# Replacements in a nanobody directed at a phage protein

The target was a phage protein, possibly a single domain of it, with the sequence: MGLADRVLPEHIQRAGALEKQLREYMKNQKMLEQQSNRAMNNREVTAALELKELSNKQKEEAVAVEKELIEMYMQKQKKDKYIRDEEQKKVLEVANRLESLGGNPKVVEQIRKNA

The binder was a 126-residue nanobody (VHH) that started as: QVQLVESGGGLVQAGGSLRLSCAASGRTFSIYAMGWYRQAPGKQRELVAAIFTTGLILYGDFVKGRFTISRGNAKNTVYLQMNSLSVEDTAVYYCAAIVSGLRAIRGILRGEVDYWGQGTQVTVSS

Structure prediction before any mutation:
Amino acid sequence: MGLADRVLPEHIQRAGALEKQLREYMKNQKMLEQQSNRAMNNREVTAALELKELSNKQKEEAVAVEKELIEMYMQKQKKDKYIRDEEQKKVLEVANRLESLGGNPKVVEQIRKNA
Amino acid sequence: QVQLVESGGGLVQAGGSLRLSCAASGRTFSIYAMGWYRQAPGKQRELVAAIFTTGLILYGDFVKGRFTISRGNAKNTVYLQMNSLSVEDTAVYYCAAIVSGLRAIRGILRGEVDYWGQGTQVTVSS
Repeated sequence: MGLADRVLPEHIQRAGALEKQLREYMKNQKMLEQQSNRAMNNREVTAALELKELSNKQKEEAVAVEKELIEMYMQKQKKDKYIRDEEQKKVLEVANRLESLGGNPKVVEQIRKNA
Repeated sequence: QVQLVESGGGLVQAGGSLRLSCAASGRTFSIYAMGWYRQAPGKQRELVAAIFTTGLILYGDFVKGRFTISRGNAKNTVYLQMNSLSVEDTAVYYCAAIVSGLRAIRGILRGEVDYWGQGTQVTVSS
């Protein structure tokens, strides 16, 4: 990522699109379920069953999107943890080098505590 | 308002099995994603398993197929079947609930949920 041009990474833009799609699938599923219930109350059994099938398809799509979002968030968590661990290692190496060069013990201790 | 009550914990020998239950008061199943977390002494609480209102199931990496989460819709109860237990599984196990939706996905992954149970102790002896 360049300093002069800050754009959203593609995976963040895709997560936003998937979140919108999940909301739409869940909304559609709920609406179709309600329409199916109303058709059953009106004794329109064939229509109620068709509406229930459409509702179930929306739910299946919602599950697929939910799984992809979970995988994306889990990958981000693991990457963030790895980066934080590597940064801590580098900070501790700085403290060790400062100490070996005769650096102020209070400064060395502060760097290690802030790692 | 929701109350979560865990049960089924106890002492078990390594290699053994336990089944945890989490009873939820009220009408919790229709709108909540449910999860199990654990916390060993001196460690951070970690996700064991979750089941979303869509039916999607998620397990922590350390589970490696040994545990199974399920829900009993008629009883407002979530279960955790734990097989092949080892000493590293010793912890307090917590049931959790969070309102379904996009917030639930991140909330489950971060352990930021709406309701926690009081926990049940699981101790695995060698």

The site lay on target helices, where nonpolar residues such as V63, L69, I70 and M74 and the aromatic Y73 sat among charged ones, including E19, R23, E66 and K67. Residues are numbered sequentially along each chain, not by an antibody scheme. All structures and outcomes were computed predictions, and none was tested experimentally. Each step altered the parent sequence, meaning the best design up to that point.

## Step 1: T54I

According to the structural model, T54I decreased binding. In CDR2, T54 lay against target V63 and E66 and hydrogen-bonded to E66. Isoleucine is larger and lacks the hydroxyl, but the variant could not be placed reliably, so the cause remained uncertain.

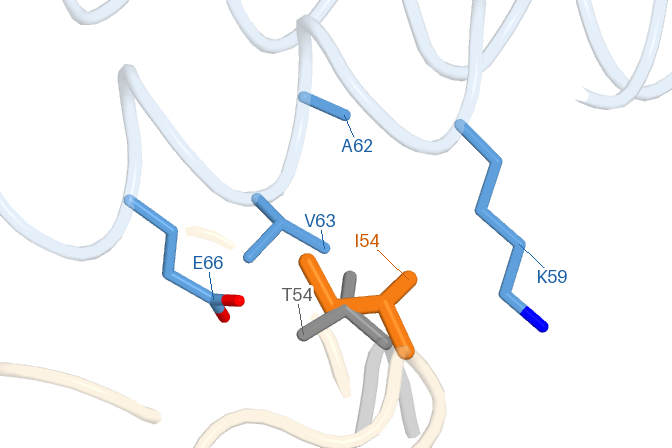
T54I overlaid on the parent pose near target V63 and E66, with the old side chain gray, the new one orange and target residues blue. Here and below, any dashes link polar atoms that lie close in one sampled model; the discussion ignores those that don't recur across predictions.

## Step 2: I105V

Introducing I105V improved predicted binding. In CDR3, I105 contacted target E66, L69, I70 and Y73, and valine kept all but E66. The shorter branched side chain may have fitted the hydrophobic patch while keeping nonpolar bulk away from the glutamate. I105V was carried forward.

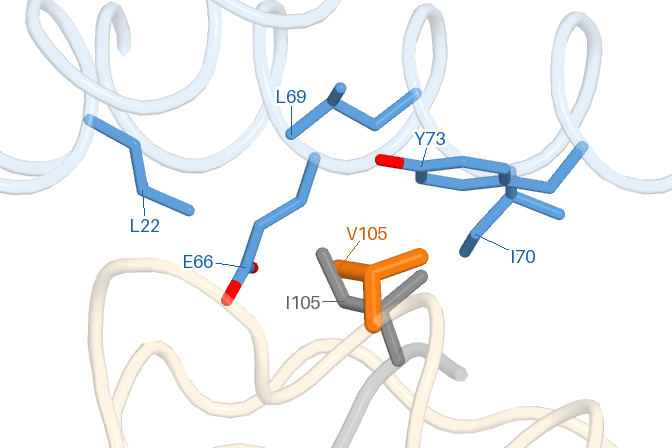
I105V beside target E66, L69, I70 and Y73.

## Step 3: T54G/R103E

In silico, the affinity of T54G/R103E fell far below that of the parent sequence. Glycine removed the side chain that met target V63 and E66, while R103E reversed a CDR3 charge that had no steady target partner. No dependable pose emerged, and this step alone could not assign the loss to either replacement.

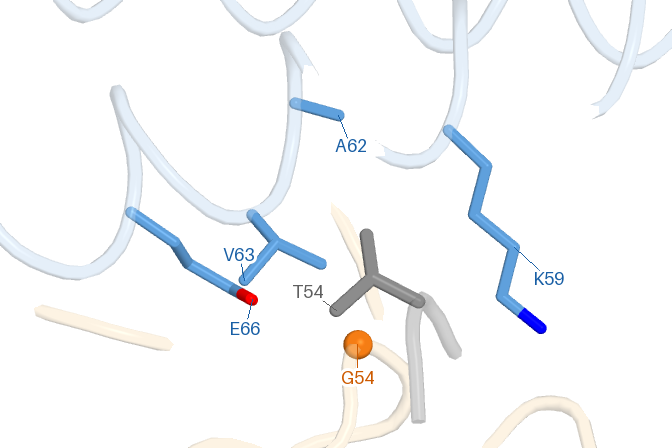
T54G beside target K59, A62, V63 and E66.

## Step 4: L58D

As a variant of the parent sequence, L58D was predicted to be a much weaker binder. L58 in CDR2 had rested on target I70. The variant's placement was uncertain, but a carboxylate is costly to strip of water and would probably suit that nonpolar neighbor poorly.

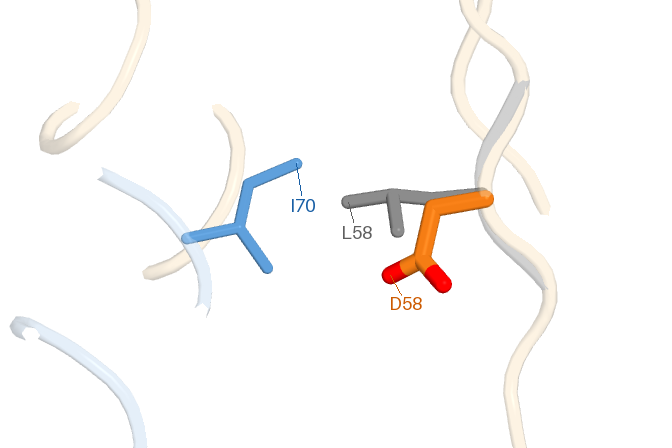
L58D overlaid on the parent pose beside target I70.

## Step 5: T54N

Much weaker binding was computed for T54N, with no reliable pose. Asparagine can donate hydrogen bonds, yet it did not substitute for threonine beside target V63 and E66. Together with T54I, this suggested little room for a larger side chain, polar or not.

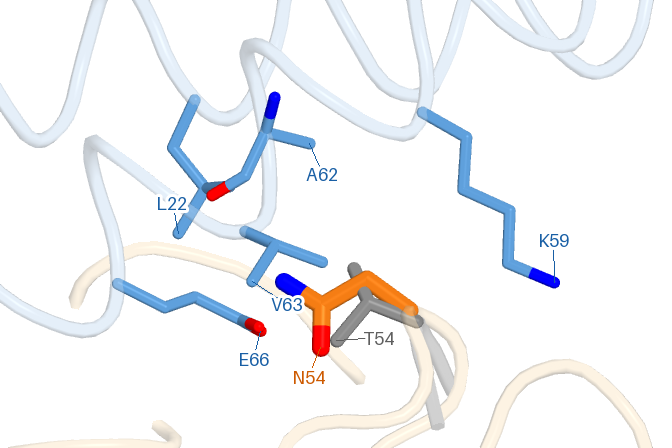
T54N overlaid on the parent pose near target A62, V63 and E66.

## Step 6: F52H

According to the model, F52H sharply decreased binding. In CDR2, F52 had lain against target E66 and I70. The smaller, more polar histidine ring may have covered I70 less well, although its contacts could not be established.

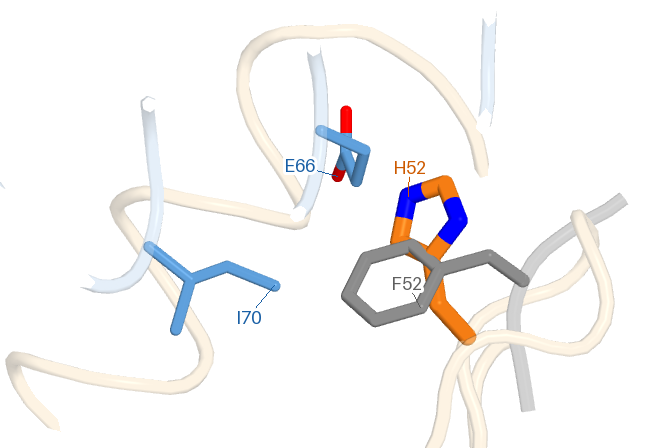
F52H beside target E66 and I70.

## Step 7: R103Y

Introducing R103Y produced no real shift in predicted binding. The arginine had no persistent contact, and tyrosine only grazed target E19, consistent with a peripheral position. Binder L56 and L109 gained contacts with target V63 and I70, respectively, without evident benefit. The parent sequence was retained.

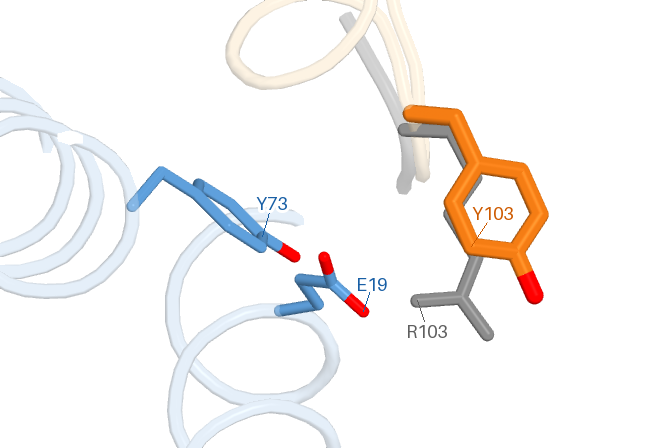
R103Y near target E19 and Y73.

## Step 8: L102S

In silico, the affinity of L102S improved over the parent sequence. In CDR3, leucine had contacted target E19, whereas serine met both E19 and R23 and hydrogen-bonded to R23. Binder R106 also recovered the salt bridge to E19 seen in the starting design. A small polar residue plausibly suited this charged patch better than leucine. L102S was carried forward with I105V.

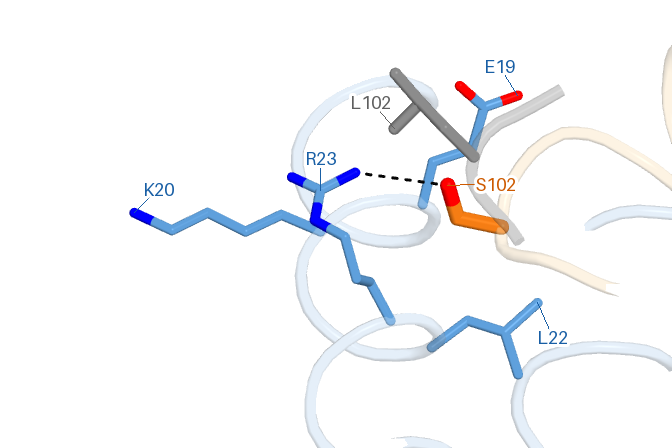
L102S beside target E19, K20, L22 and R23.

## Step 9: L56Y

L56Y was modelled as a weaker binder than the parent sequence. The CDR2 leucine contacted target E66 and K67, while tyrosine met V63, K67 and I70, and binder F52 gained contact with I70. The ring may have fitted awkwardly, but the contacts did not clearly explain the decline.

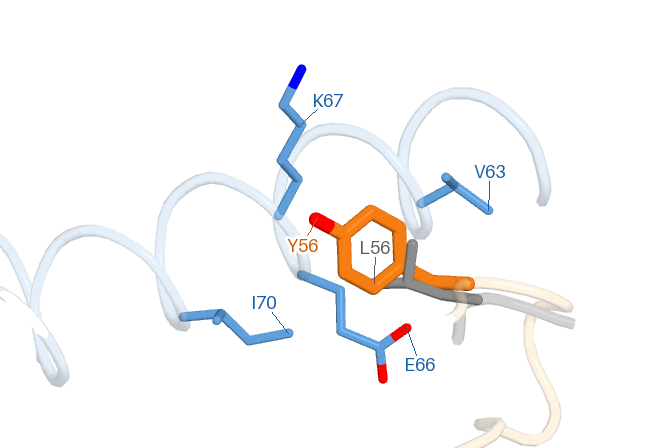
L56Y beside target V63, E66, K67 and I70.

## Step 10: I31N/L109V

Tighter binding was computed for I31N/L109V. Position 31 in CDR1 made no steady target contact before or after. In CDR3, V109 preserved the leucine's contacts with target Y73 and M74 and its backbone hydrogen bond to Q77. These unchanged contacts left the gain unexplained, and neither replacement could be credited alone. Both entered the parent sequence.

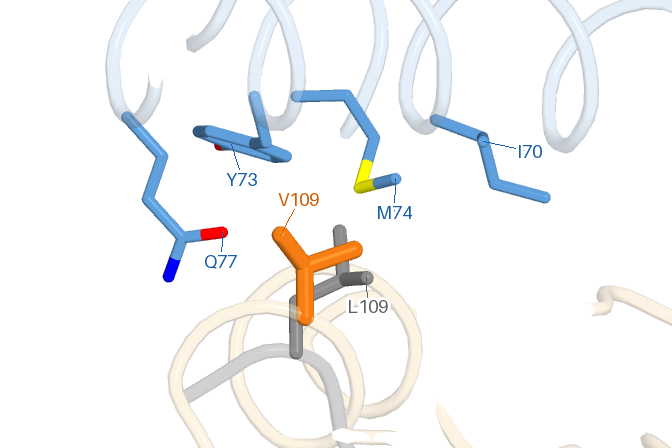
L109V beside target I70, Y73, M74 and Q77.

## Step 11: V109S

According to the structural model, V109S decreased binding. Serine kept the backbone hydrogen bond to target Q77 but lost the contacts with Y73 and M74. Although binder V105 gained contact with Y73, the result suggested that position 109 needed a nonpolar side chain to cover this surface.

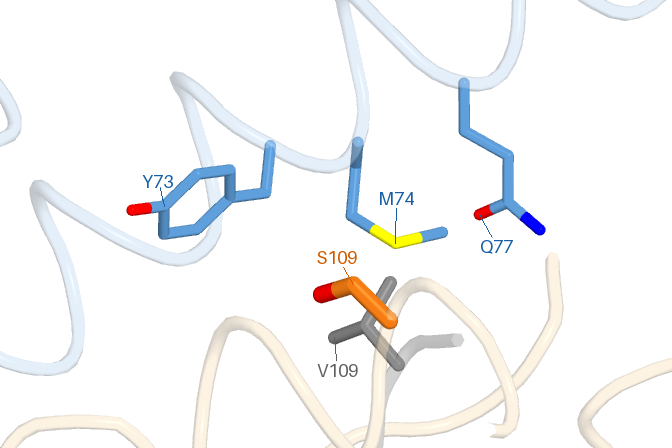
V109S beside target Y73, M74 and Q77.

## Step 12: G101M

Introducing G101M left predicted binding about the same. The CDR3 glycine had only brushed target L22 and M26, whereas methionine settled against M26 and K30. Binder N31 gained a hydrogen bond to K30, and binder F52 and T54 reached target E66 and M26, respectively. Loss of the salt bridge between binder framework residue D61 and target K78 may have offset these additions. G101M was not kept.

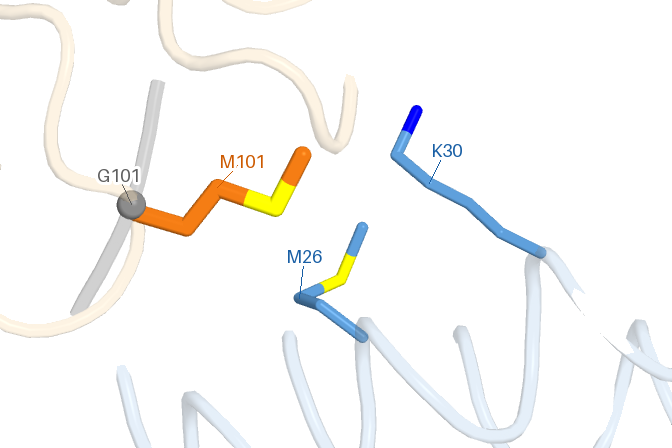
G101M beside target M26 and K30.

## Step 13: S102N/R106K

In silico, the affinity of S102N/R106K was on par with the parent sequence, which was retained. N102 kept contact with target R23 but not E19, and K106 stayed against Y73 without the arginine's salt bridge to E19. New contacts from binder F52, L56 and V105 may have compensated, or the E19 interactions may have contributed little.

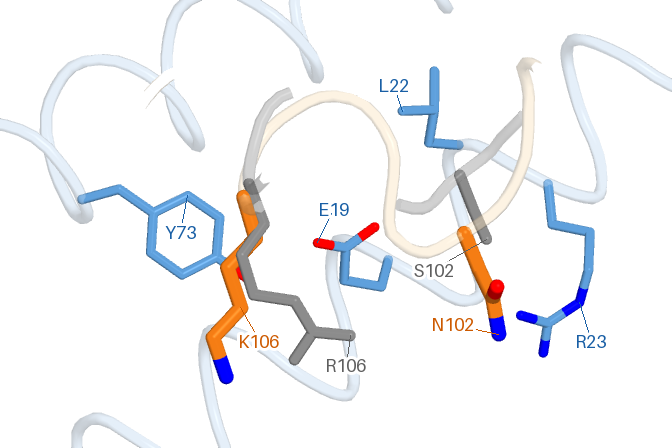
S102N/R106K near target E19, L22, R23 and Y73.

## Step 14: T54G

As a variant of the current parent sequence, T54G was predicted to bind about equally well, and it was not adopted. Glycine lost the hydrogen bond to target E66 and only skimmed K59 and V63, while binder L56, L58 and V109 gained contacts with target V63, M74 and Q77, respectively.

The hydrogen bond thus appeared dispensable here, making excess size the likelier problem with isoleucine and asparagine. The result also cast suspicion on R103E in step 3, although the parent sequence had since changed.

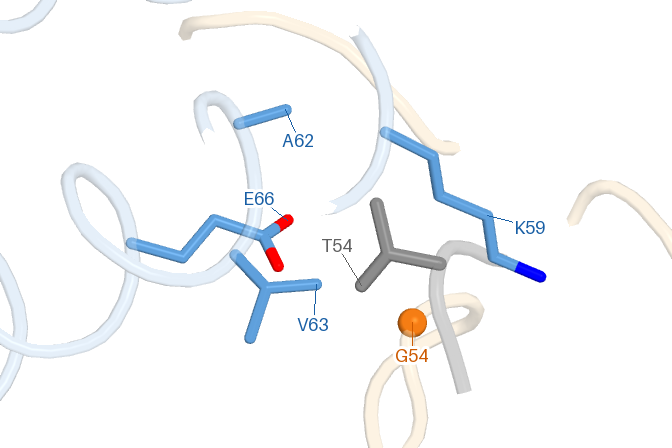
T54G near target K59, A62, V63 and E66.

## Step 15: S102W/R110L

Essentially unaltered binding was computed for S102W/R110L. Tryptophan added target L22 to the serine's contacts with E19 and R23. In CDR3, L110 rested on target Q77, where arginine had only grazed Y73 and Q77. Binder F52 and L58 also gained contacts, but the salt bridges from binder D61 to target K78 and binder R106 to target E19 disappeared, possibly cancelling the extra packing. The pair was not kept.

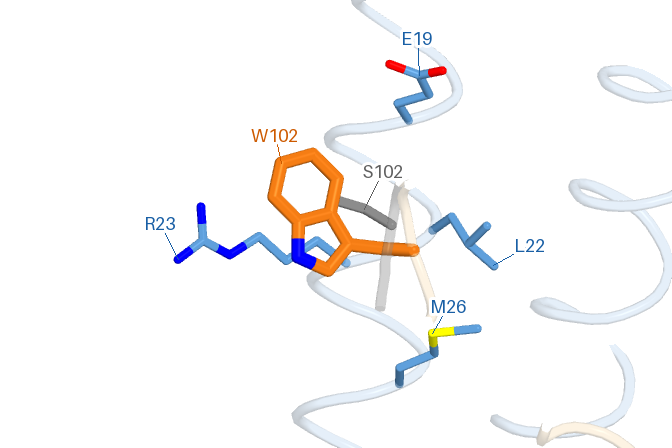
S102W beside target E19, L22, R23 and M26.

## Step 16: G101A/R110Q

According to the model, G101A/R110Q left binding largely unaffected. Like glycine, A101 scarcely reached target L22 and M26, while Q110 kept a glancing contact with Y73 but not Q77. Binder F52, T54 and L58 gained contacts, whereas D61 lost its salt bridge to target K78 and S102 its contact with E19. Both replaced positions appeared peripheral, and the parent sequence stood.

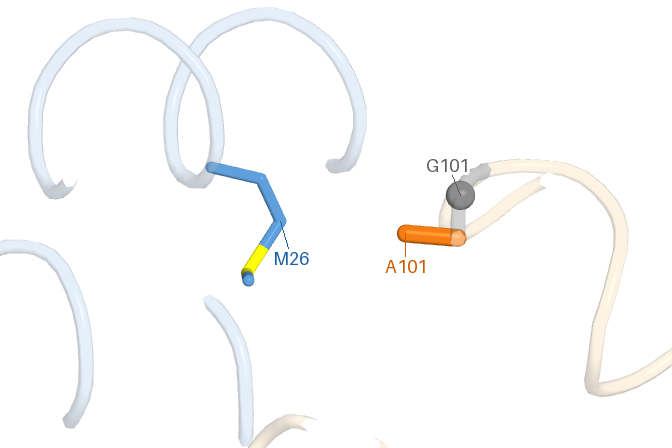
G101A near target M26.

## The final design

The best design was I31N/L102S/I105V/L109V, reached at step 10: QVQLVESGGGLVQAGGSLRLSCAASGRTFSNYAMGWYRQAPGKQRELVAAIFTTGLILYGDFVKGRFTISRGNAKNTVYLQMNSLSVEDTAVYYCAAIVSGSRAVRGIVRGEVDYWGQGTQVTVSS

Its predicted binding was far better than that of the starting design, and its interface was modelled with moderate confidence.

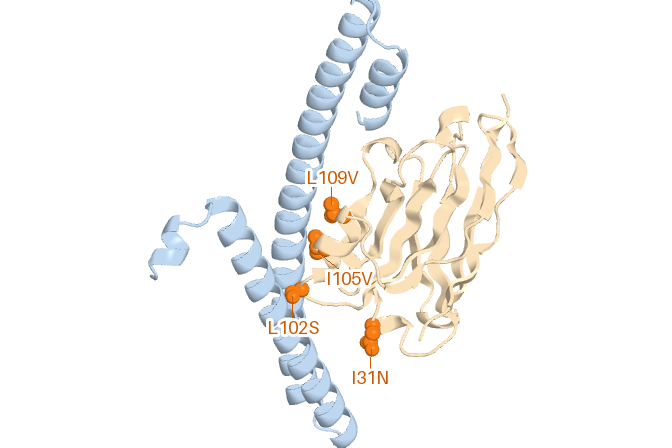
The final complex, with the target pale blue, the binder pale orange and side chains that differ from the start as orange spheres.

## What the predictions favored

The predictions favored nonpolar coverage of the target helix around I70, supplied by binder F52, L56, L58 and V105, with V109 extending it over target Y73 and M74 and bonding through its backbone to Q77. Valine was preferred to isoleucine at binder position 105, and position 54 suited a small residue, either threonine or, in the final background, glycine. Serine outperformed leucine at position 102, facing target E19 and R23, although asparagine and tryptophan were tolerated in paired replacements. Salt bridges from binder R106 to target E19 and binder D61 to target K78 flanked the core, but could be lost without net cost when other contacts formed.

The changes to avoid, according to the predictions, were polar or charged residues like those tried at binder positions 52, 58 and 109, larger side chains at 54, tyrosine at 56 and possibly an acidic residue at 103. Additional contacts at the edge of the site, from positions 101, 103 or 110, brought no predicted gain.